An exposed β-strand asks a binder for precisely placed backbone hydrogen bonds, while the aromatic and charged side chains around it ask for nonpolar cover in some places and polar partners in others. This site on an endonuclease from Bacteroidota posed both problems to a nanobody. Nothing here was measured in the laboratory: all structures and binding effects were computational predictions.

The target sequence was: MQFKEGYHTYYIYIITNKAKTVLYTGVTNNLKIRLQQHQDNIEFNNPTFASRYQVHYLLYYEKFTWIQEAIVREKEIKGWRREKKLDLIKIINPDLNFLNDLFQ

The starting nanobody was: EVQLVESGGGLVQPGGSLRLSCAASGFTFSSYYMSWVRQAPGKGLEWIGRIDPSGSTLYNPSLKSLVTISRDNSKNTLYLQMNSLRAEDTATYYCATSDSSGIIVNIVKYWGQGTTVTVSS

In silico complex, binder last:
Amino acid sequence: MQFKEGYHTYYIYIITNKAKTVLYTGVTNNLKIRLQQHQDNIEFNNPTFASRYQVHYLLYYEKFTWIQEAIVREKEIKGWRREKKLDLIKIINPDLNFLNDLFQ
Amino acid sequence: EVQLVESGGGLVQPGGSLRLSCAASGFTFSSYYMSWVRQAPGKGLEWIGRIDPSGSTLYNPSLKSLVTISRDNSKNTLYLQMNSLRAEDTATYYCATSDSSGIIVNIVKYWGQGTTVTVSS
């Protein structure tokens, strides 16, 4: 018996502000919608941490089949110092390019 | 062709220990994240944990004290050590991987037929 590709999809992600001075880690079942929500909170001035600091530029994500794995990974990353988070991001995104267009 | 073959299951008494093996072929095993999952009778799939190419692990918190995942890249083999087994650990155990290497994609595409562990007195 084999699972089909894409049976369930969950994401952890790391977003930043334009100046790349703030890092925010989250988990979601739909990264496209979640990035739009972060953008909307800024545009409509809703009071969240991400909207207060203009955080919506995507630097990094990981995909998962299981929500339990994604949650554990998110908690692990949230506990890291900034330097360790940047080291992780740079494994696949060494120039810290904004990746939002992958989720249009 | 990707193949994953689990082995080492069987009958074990409560409190006992068991080591499961997963023989991998058809891909560069040493570059892939590998996972263990299980399915108890009548239940859904439960993620046990994963191991990256360097041997770093991440576990389901509910099982962390009971299991250890390891790999031997020279033998293309993934292991699951289970200790202090309970009746609720009765399940079919599967190893799994994606169709690509690297950290960004942990989507399961391949898993084997499984090996059955029965914990009973």

Numbering ran sequentially along each chain, not by an antibody scheme. In the starting model, the binder's CDR3 lay along the target's strand, hydrogen bonding through its backbone to Lys63 and Thr65. Binder Val37, Trp47 and Val108 gathered around target Trp66, while CDR2 faced the target helix bearing Glu69, Val72 and Arg73. Each mutant was made from, and compared with, the best design so far, called the parent sequence.

The first mutant combined I104G and V108L in CDR3. Binder Ile104 had touched target Tyr61 and Ile92 and paired backbones with Lys63, while binder Val108 had bonded to target Thr65 and rested on Trp66. Against the target, the pair made for a far worse predicted binder. No reliable bound arrangement emerged. Glycine removes nonpolar surface and loosens the backbone, and leucine needs more room than valine, so either could have been responsible.

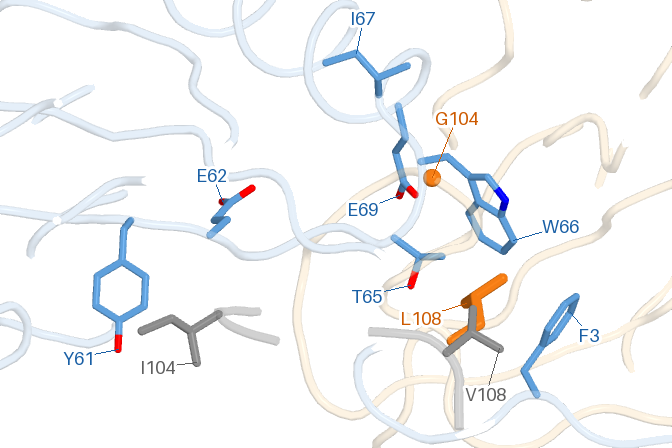
I104G and V108L are laid onto the parent's pose near target Tyr61, Thr65 and Trp66, with old side chains gray, new ones orange and target residues blue. In every panel, a dashed line is a polar contact in that particular model; the text counts only contacts that most of the models share.

V108L was next paired with V105T, at a binder valine that only grazed target Lys63. With these substitutions, affinity was expected to decrease. The mutant could not be placed with confidence. Suspicion fell on the recurring leucine, though it had not been isolated.

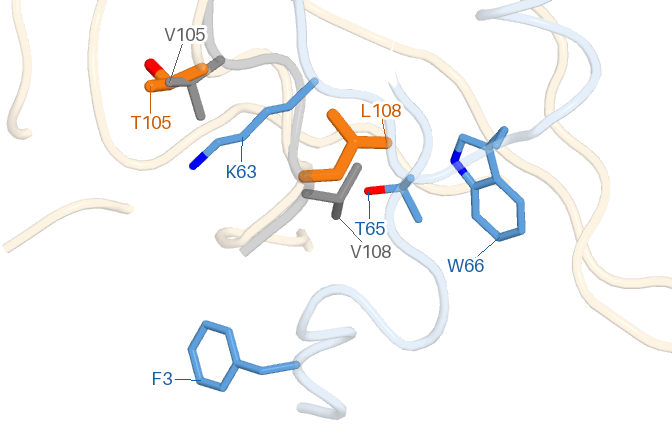
V105T and V108L are shown with target Phe3, Lys63, Thr65 and Trp66.

V105T then came with S101V, at a CDR3 serine with no steady target contact. With both applied, predicted binding was enhanced, and this mutant became the parent sequence. Val101 stayed clear of the target and Thr105 still only brushed Lys63. Elsewhere, binder Ile103 gained contact with target Tyr60, and binder Leu45 lost target Phe3. The loop may have settled differently, but neither substitution could be credited alone.

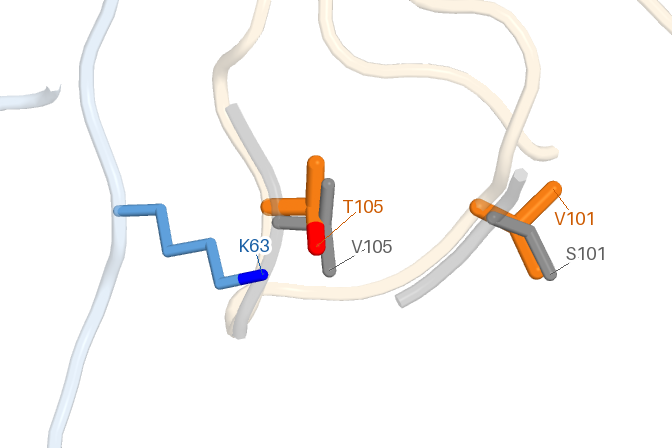
S101V and V105T are shown with target Lys63.

Another mutant joined M34T in CDR1 to V108L. Met34 had no lasting contact with the target, whereas Val108 now lay against target Phe3 and Thr65, its backbone bonded to the latter. For the binder in complex, this was computed to be a strongly affinity-reducing change. No trustworthy pose was found, leaving both a disturbed nanobody core and a poor fit at position 108 as possibilities.

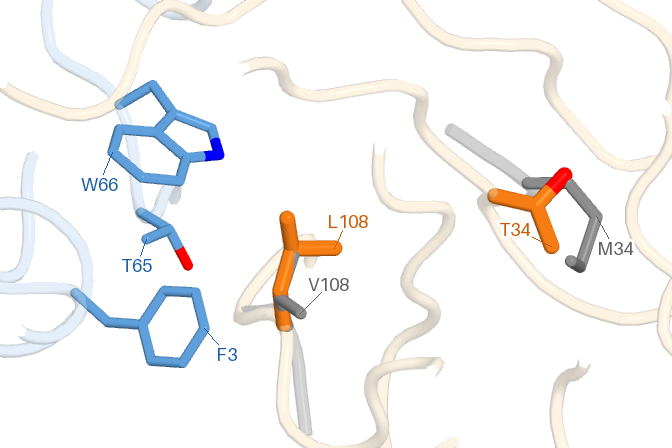
M34T and V108L are shown with target Phe3, Thr65 and Trp66.

R50D and I103N altered CDR2 and CDR3 together. Binder Arg50 had formed a salt bridge with target Glu69, although it also sat near the positive Arg73, and binder Ile103 had leaned on target Tyr60 and Ile91. The variant was predicted to leave the nanobody far less able to bind. The models gave no convincing complex. Aspartate could have been repelled by Glu69, and asparagine would have covered a nonpolar patch poorly.

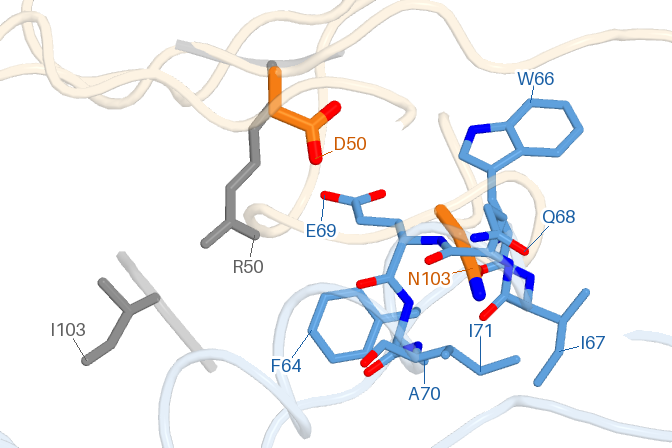
R50D and I103N are laid onto the parent's pose near target Phe64, Trp66, Gln68 and Glu69.

T57K in CDR2 and S100N in CDR3 replaced residues that did not steadily touch the target. When they were modeled, the complex was essentially unaffected, and the parent sequence was kept. Neither new side chain found a partner, consistent with polar exchanges outside the interface.

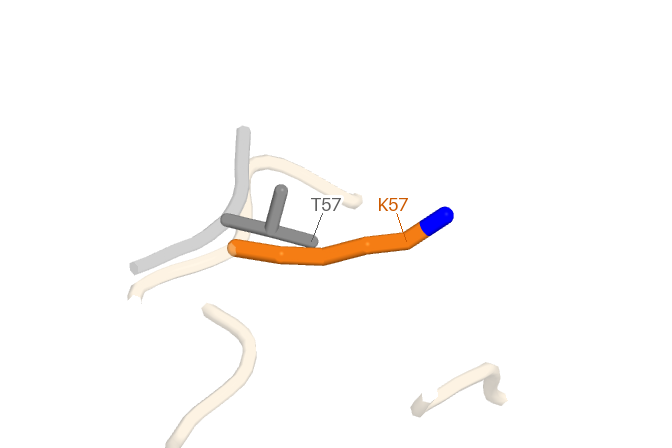
T57K is shown, with no target residue close enough to draw.

S98D came alone, at the base of CDR3, where the serine had no regular target contact. Against the target, it made for a worse binder in the prediction. The pose became uncertain, so contacts offered no explanation. A charge at the foot of the loop may have disturbed its shape.

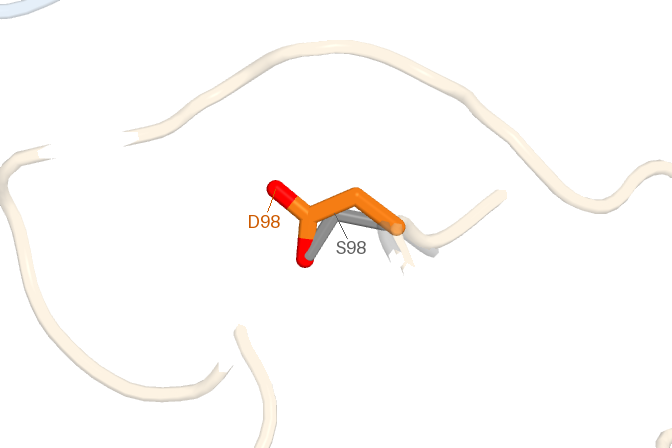
S98D is shown, with no target residue within drawing range.

R50I with V108L replaced the binder arginine that bridged to target Glu69 and the valine beside target Phe3 and Thr65. In this case, affinity was expected to decrease sharply. No dependable binding mode appeared. Isoleucine cannot form a salt bridge, but the accompanying leucine obscured what that loss cost.

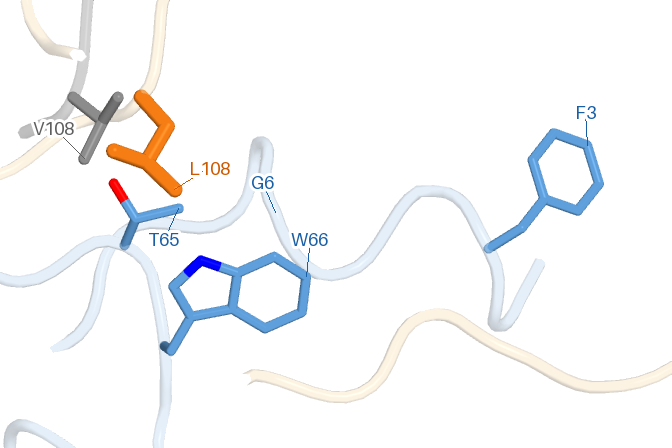
V108L is shown with target Phe3, Gly6, Thr65 and Trp66.

I107P and V108F changed neighbors in CDR3. Ile107 had lain across target Lys63 and Phe64, and Val108 against target Phe3 and Thr65. With these applied, modeled binding was greatly reduced. The mutant had no well-defined position on the target. Proline lacks a backbone NH and tends to break strands, and phenylalanine is much larger than valine, so either might have pushed the segment out of alignment.

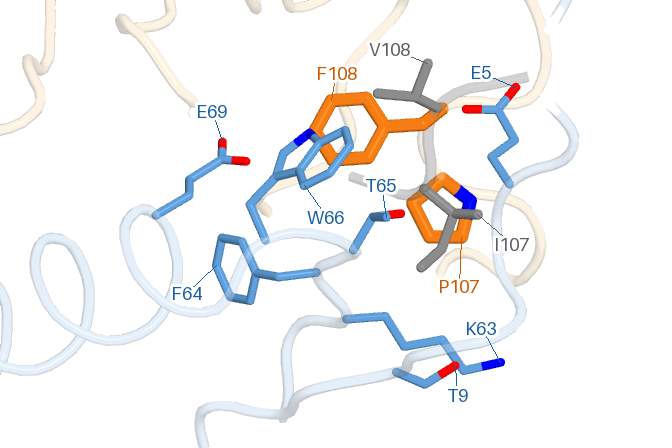
I107P and V108F are shown with target Lys63, Phe64, Thr65 and Trp66.

Y33I in CDR1 was combined with S98P in CDR3, both at positions without stable target contacts. For the binder in complex, this was a predicted affinity-enhancing change, and it gave the new parent sequence. Neither new residue engaged the target, although binder Arg50 now also packed against Glu69. Proline may have restrained the loop base in a useful shape where aspartate had not, but Ile33 could equally have contributed.

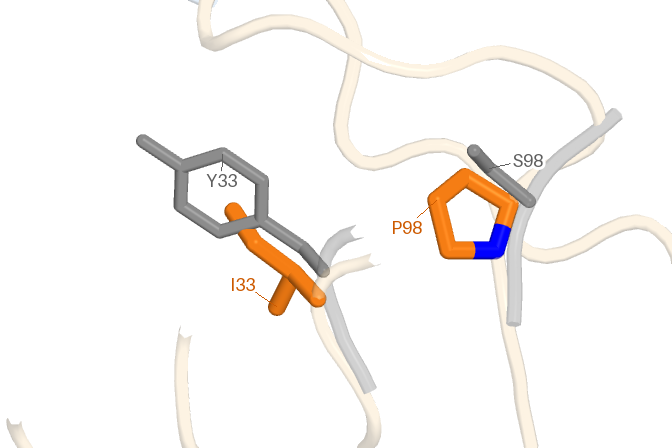
Y33I and S98P are shown, with no target residue near enough to include.

I104N and N106H changed binder residues that both paired backbones with target Lys63. Ile104 had also touched target Tyr60, Tyr61 and Ile92, and Asn106 target Phe64. The variant was predicted to leave the nanobody about as able to bind, and it was not carried forward. The backbone pairing survived. Asn104 contacted target Glu62 and Ile92, while His106 kept Phe64 and added hydrogen bonds to Glu62 and the Thr65 backbone. Binder Ile103 and Trp111 also reached target Ile92 and Gln2, respectively. These gains plausibly offset the lost packing on the tyrosines.

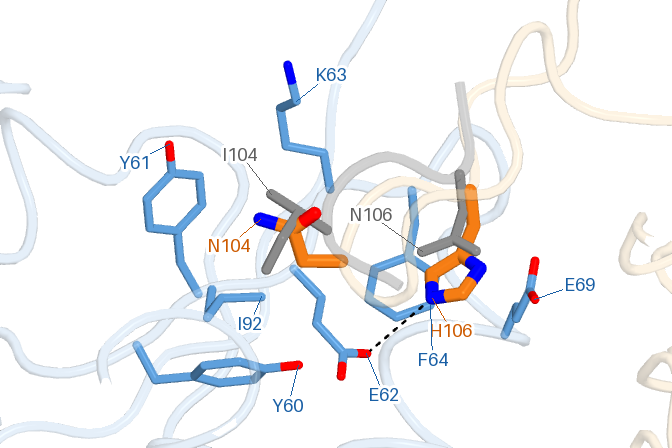
I104N and N106H are shown with target Tyr60, Tyr61, Glu62, Lys63, Phe64 and Ile92.

L58H and Y59M lay in CDR2, where Leu58 had rested on target Val72 and Tyr59 had only skimmed it. When they were modeled, the complex was destabilized. His58 still touched Val72 and gained a hydrogen bond to target Glu76, while Met59 remained marginal. The new bond may not have repaid the cost of stripping water from polar groups, or the tyrosine may have supported CDR2.

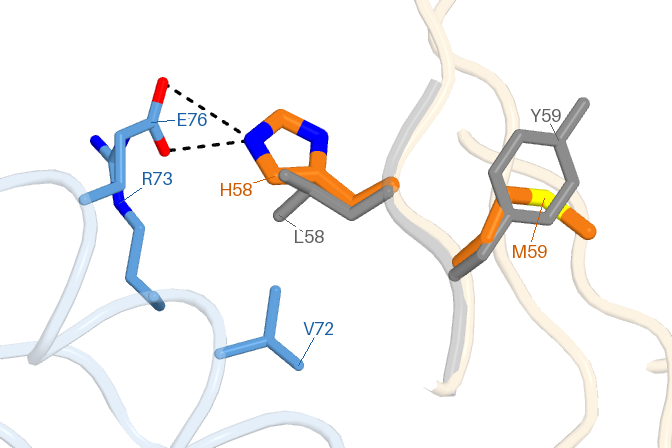
L58H and Y59M are shown with target Val72, Arg73 and Glu76.

I104R was paired with V108I. Ile104 had covered target Tyr60, Tyr61 and Ile92, and Val108 had fitted against target Thr65 and Trp66. Against the target, the pair made for a worse computed binder. Arg104 hydrogen bonded to Tyr61 and touched Glu62 and Ile92 on the target. Ile108 kept its backbone bond to Thr65 but lost the packing, and the binder's Asn106 side chain let go of the target's Lys63 backbone. Even a small enlargement at 108 may have spoiled the fit, though the arginine could have shared the blame.

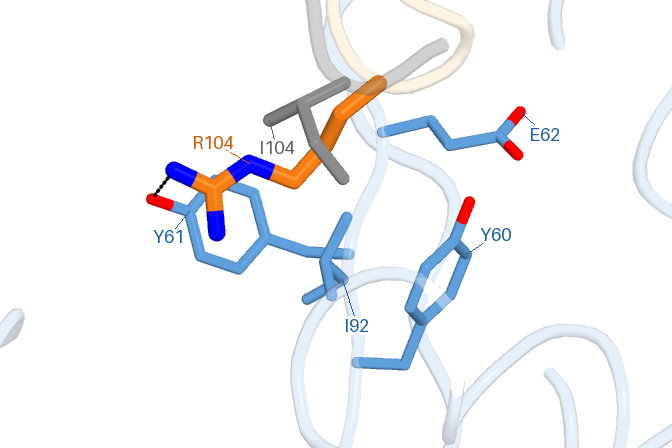
I104R is shown with target Tyr60, Tyr61, Glu62 and Ile92.

T105D and I107D put negative charges near target Lys63. Thr105 had scarcely reached that lysine, while Ile107 had packed against it and target Phe64. With these substitutions, affinity was expected to decrease. Asp105 remained peripheral. Asp107 formed a salt bridge with Lys63 and hydrogen bonds to target Thr65, but gave up Phe64. Nonpolar cover for that ring was perhaps worth more than the added polar contacts.

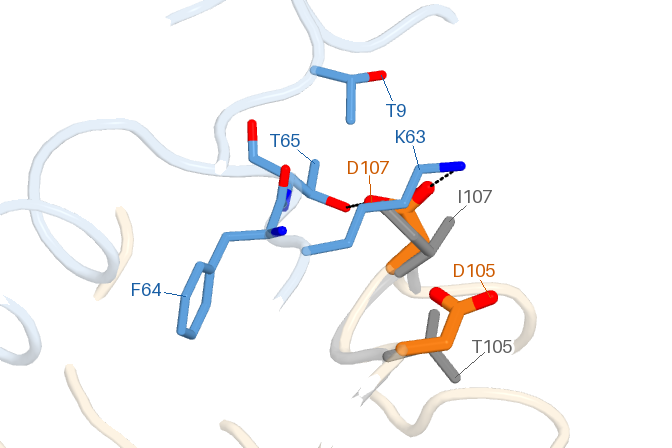
T105D and I107D are shown with target Thr9, Lys63, Phe64 and Thr65.

M34T was then made alone, at the CDR1 methionine that lacked a steady target partner. With it applied, predicted binding was roughly maintained, and the parent sequence stayed as it was. Thr34 also stayed out of the interface. Although the parent had since changed, this suggested that V108L had caused the large loss when the two were combined.

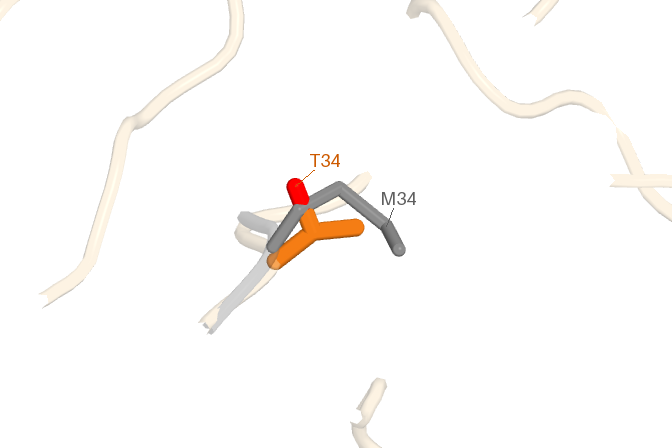
M34T is shown, with no target residue close enough to appear.

D99L was combined with V108L. Binder Asp99 had no persistent target contact, while Val108 had bonded to target Thr65 and packed against it and Trp66. For the binder in complex, this was a strongly affinity-reducing change in the models. Leu99 found no partner. Leu108 still touched Trp66 but lost Thr65, including the backbone bond, and binder Ile103 left target Ile91. The longer side chain may have displaced the backbone, with an unknown contribution from Leu99.

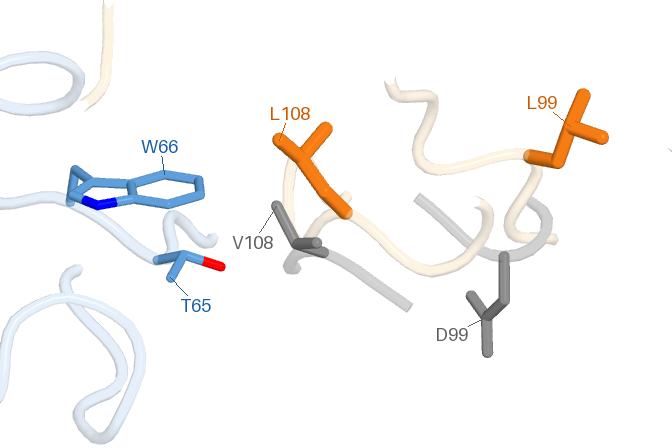
D99L and V108L are shown with target Thr65 and Trp66.

F29I replaced a CDR1 phenylalanine that made no steady contact with the target. The variant was predicted to leave the nanobody better able to bind, and it became the parent sequence. Ile29 did not engage the target either, yet CDR3's contacts shifted. Binder Asn106 gained a backbone bond to target Thr65 and both bonded to and packed on Glu69, giving up its side-chain bond to Lys63. Binder Ile103 and Ile104 lost target Ile91 and Tyr61, respectively. The benefit belonged to F29I but was presumably indirect, perhaps through repacking beneath the loops.

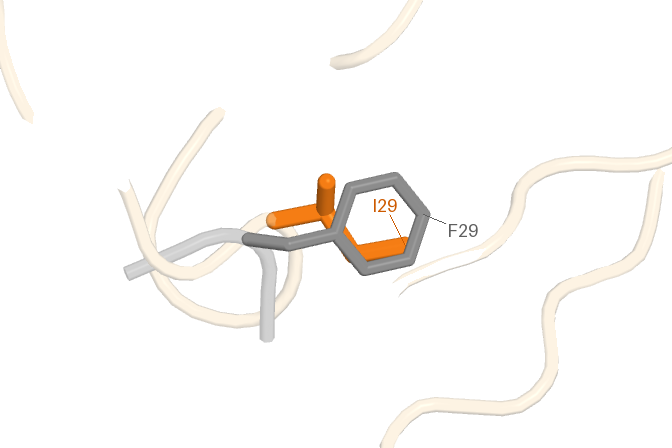
F29I is shown, with no target residue near enough to draw.

T105V, restoring the original valine, was paired with V108L. Thr105 by now packed against target Lys63, and Val108 bonded to target Thr65 and touched Trp66. When the pair was modeled, the complex was greatly destabilized. Leu108 kept both interactions, but Val105 only grazed Lys63. Binder Asn106 lost its new bond to Thr65 and its packing on Glu69, and binder Trp47 lost target Val72. Leucine may have been accommodated at its neighbors' expense, although the reversion could also have mattered.

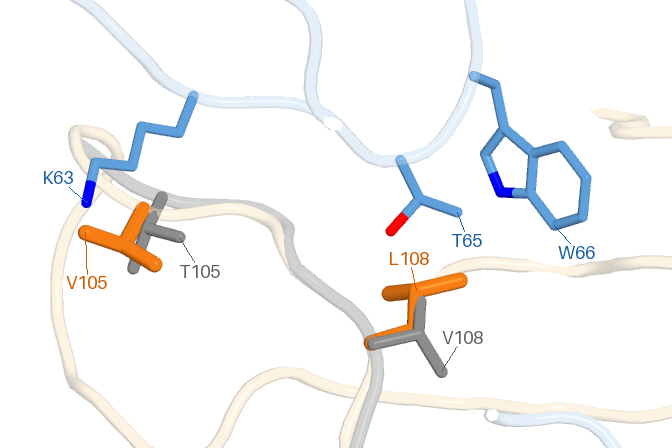
T105V and V108L are shown with target Lys63, Thr65 and Trp66.

The best design overall carried F29I, Y33I, S98P, S101V and V105T. It had a confidently modeled interface and was predicted to bind far better than the start. Its sequence was: EVQLVESGGGLVQPGGSLRLSCAASGFTISSYIMSWVRQAPGKGLEWIGRIDPSGSTLYNPSLKSLVTISRDNSKNTLYLQMNSLRAEDTATYYCATPDSVGIITNIVKYWGQGTTVTVSS

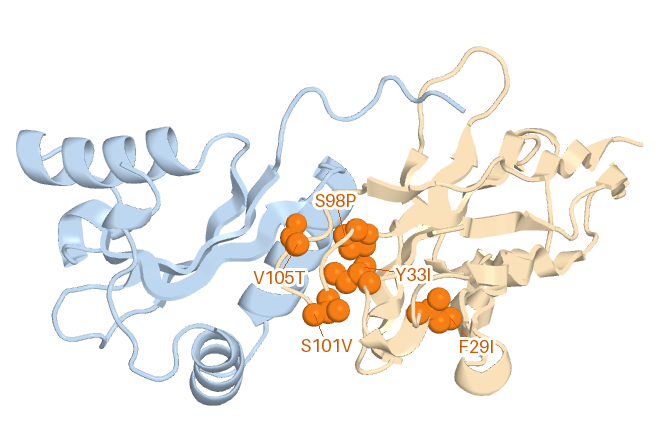
The whole final complex is shown with the target pale blue, the binder pale orange and the side chains that differ from the start as orange spheres.

The predictions favored a binder whose CDR3 residues 104 to 108 lay along the target's strand, with backbone hydrogen bonds to Lys63 and Thr65. Valine was preferred at binder position 108, beside target Trp66: every mutant with leucine, isoleucine or phenylalanine there fared worse, although each carried a second substitution. Position 107 suited a nonpolar side chain over target Phe64. Isoleucine at 104 and asparagine at 106 served well, but asparagine and histidine together did about as well with the backbone pairing intact. Around this segment, the favored design kept binder Val37, Trp47 and Trp111 against target Trp66, though these were never varied, along with a positive Arg50 opposite target Glu69 and a nonpolar Leu58 on target Val72.

The models disfavored mutants that put glycine or proline into the pairing segment, added bulk at 108, removed Arg50 or placed aspartate at 98. Mutants that introduced polar contacts at 58 or 107 also lost ground. The predicted gains came from keeping the central contact residues and changing positions beside or behind them, which may have helped present CDR3 to the target's strand.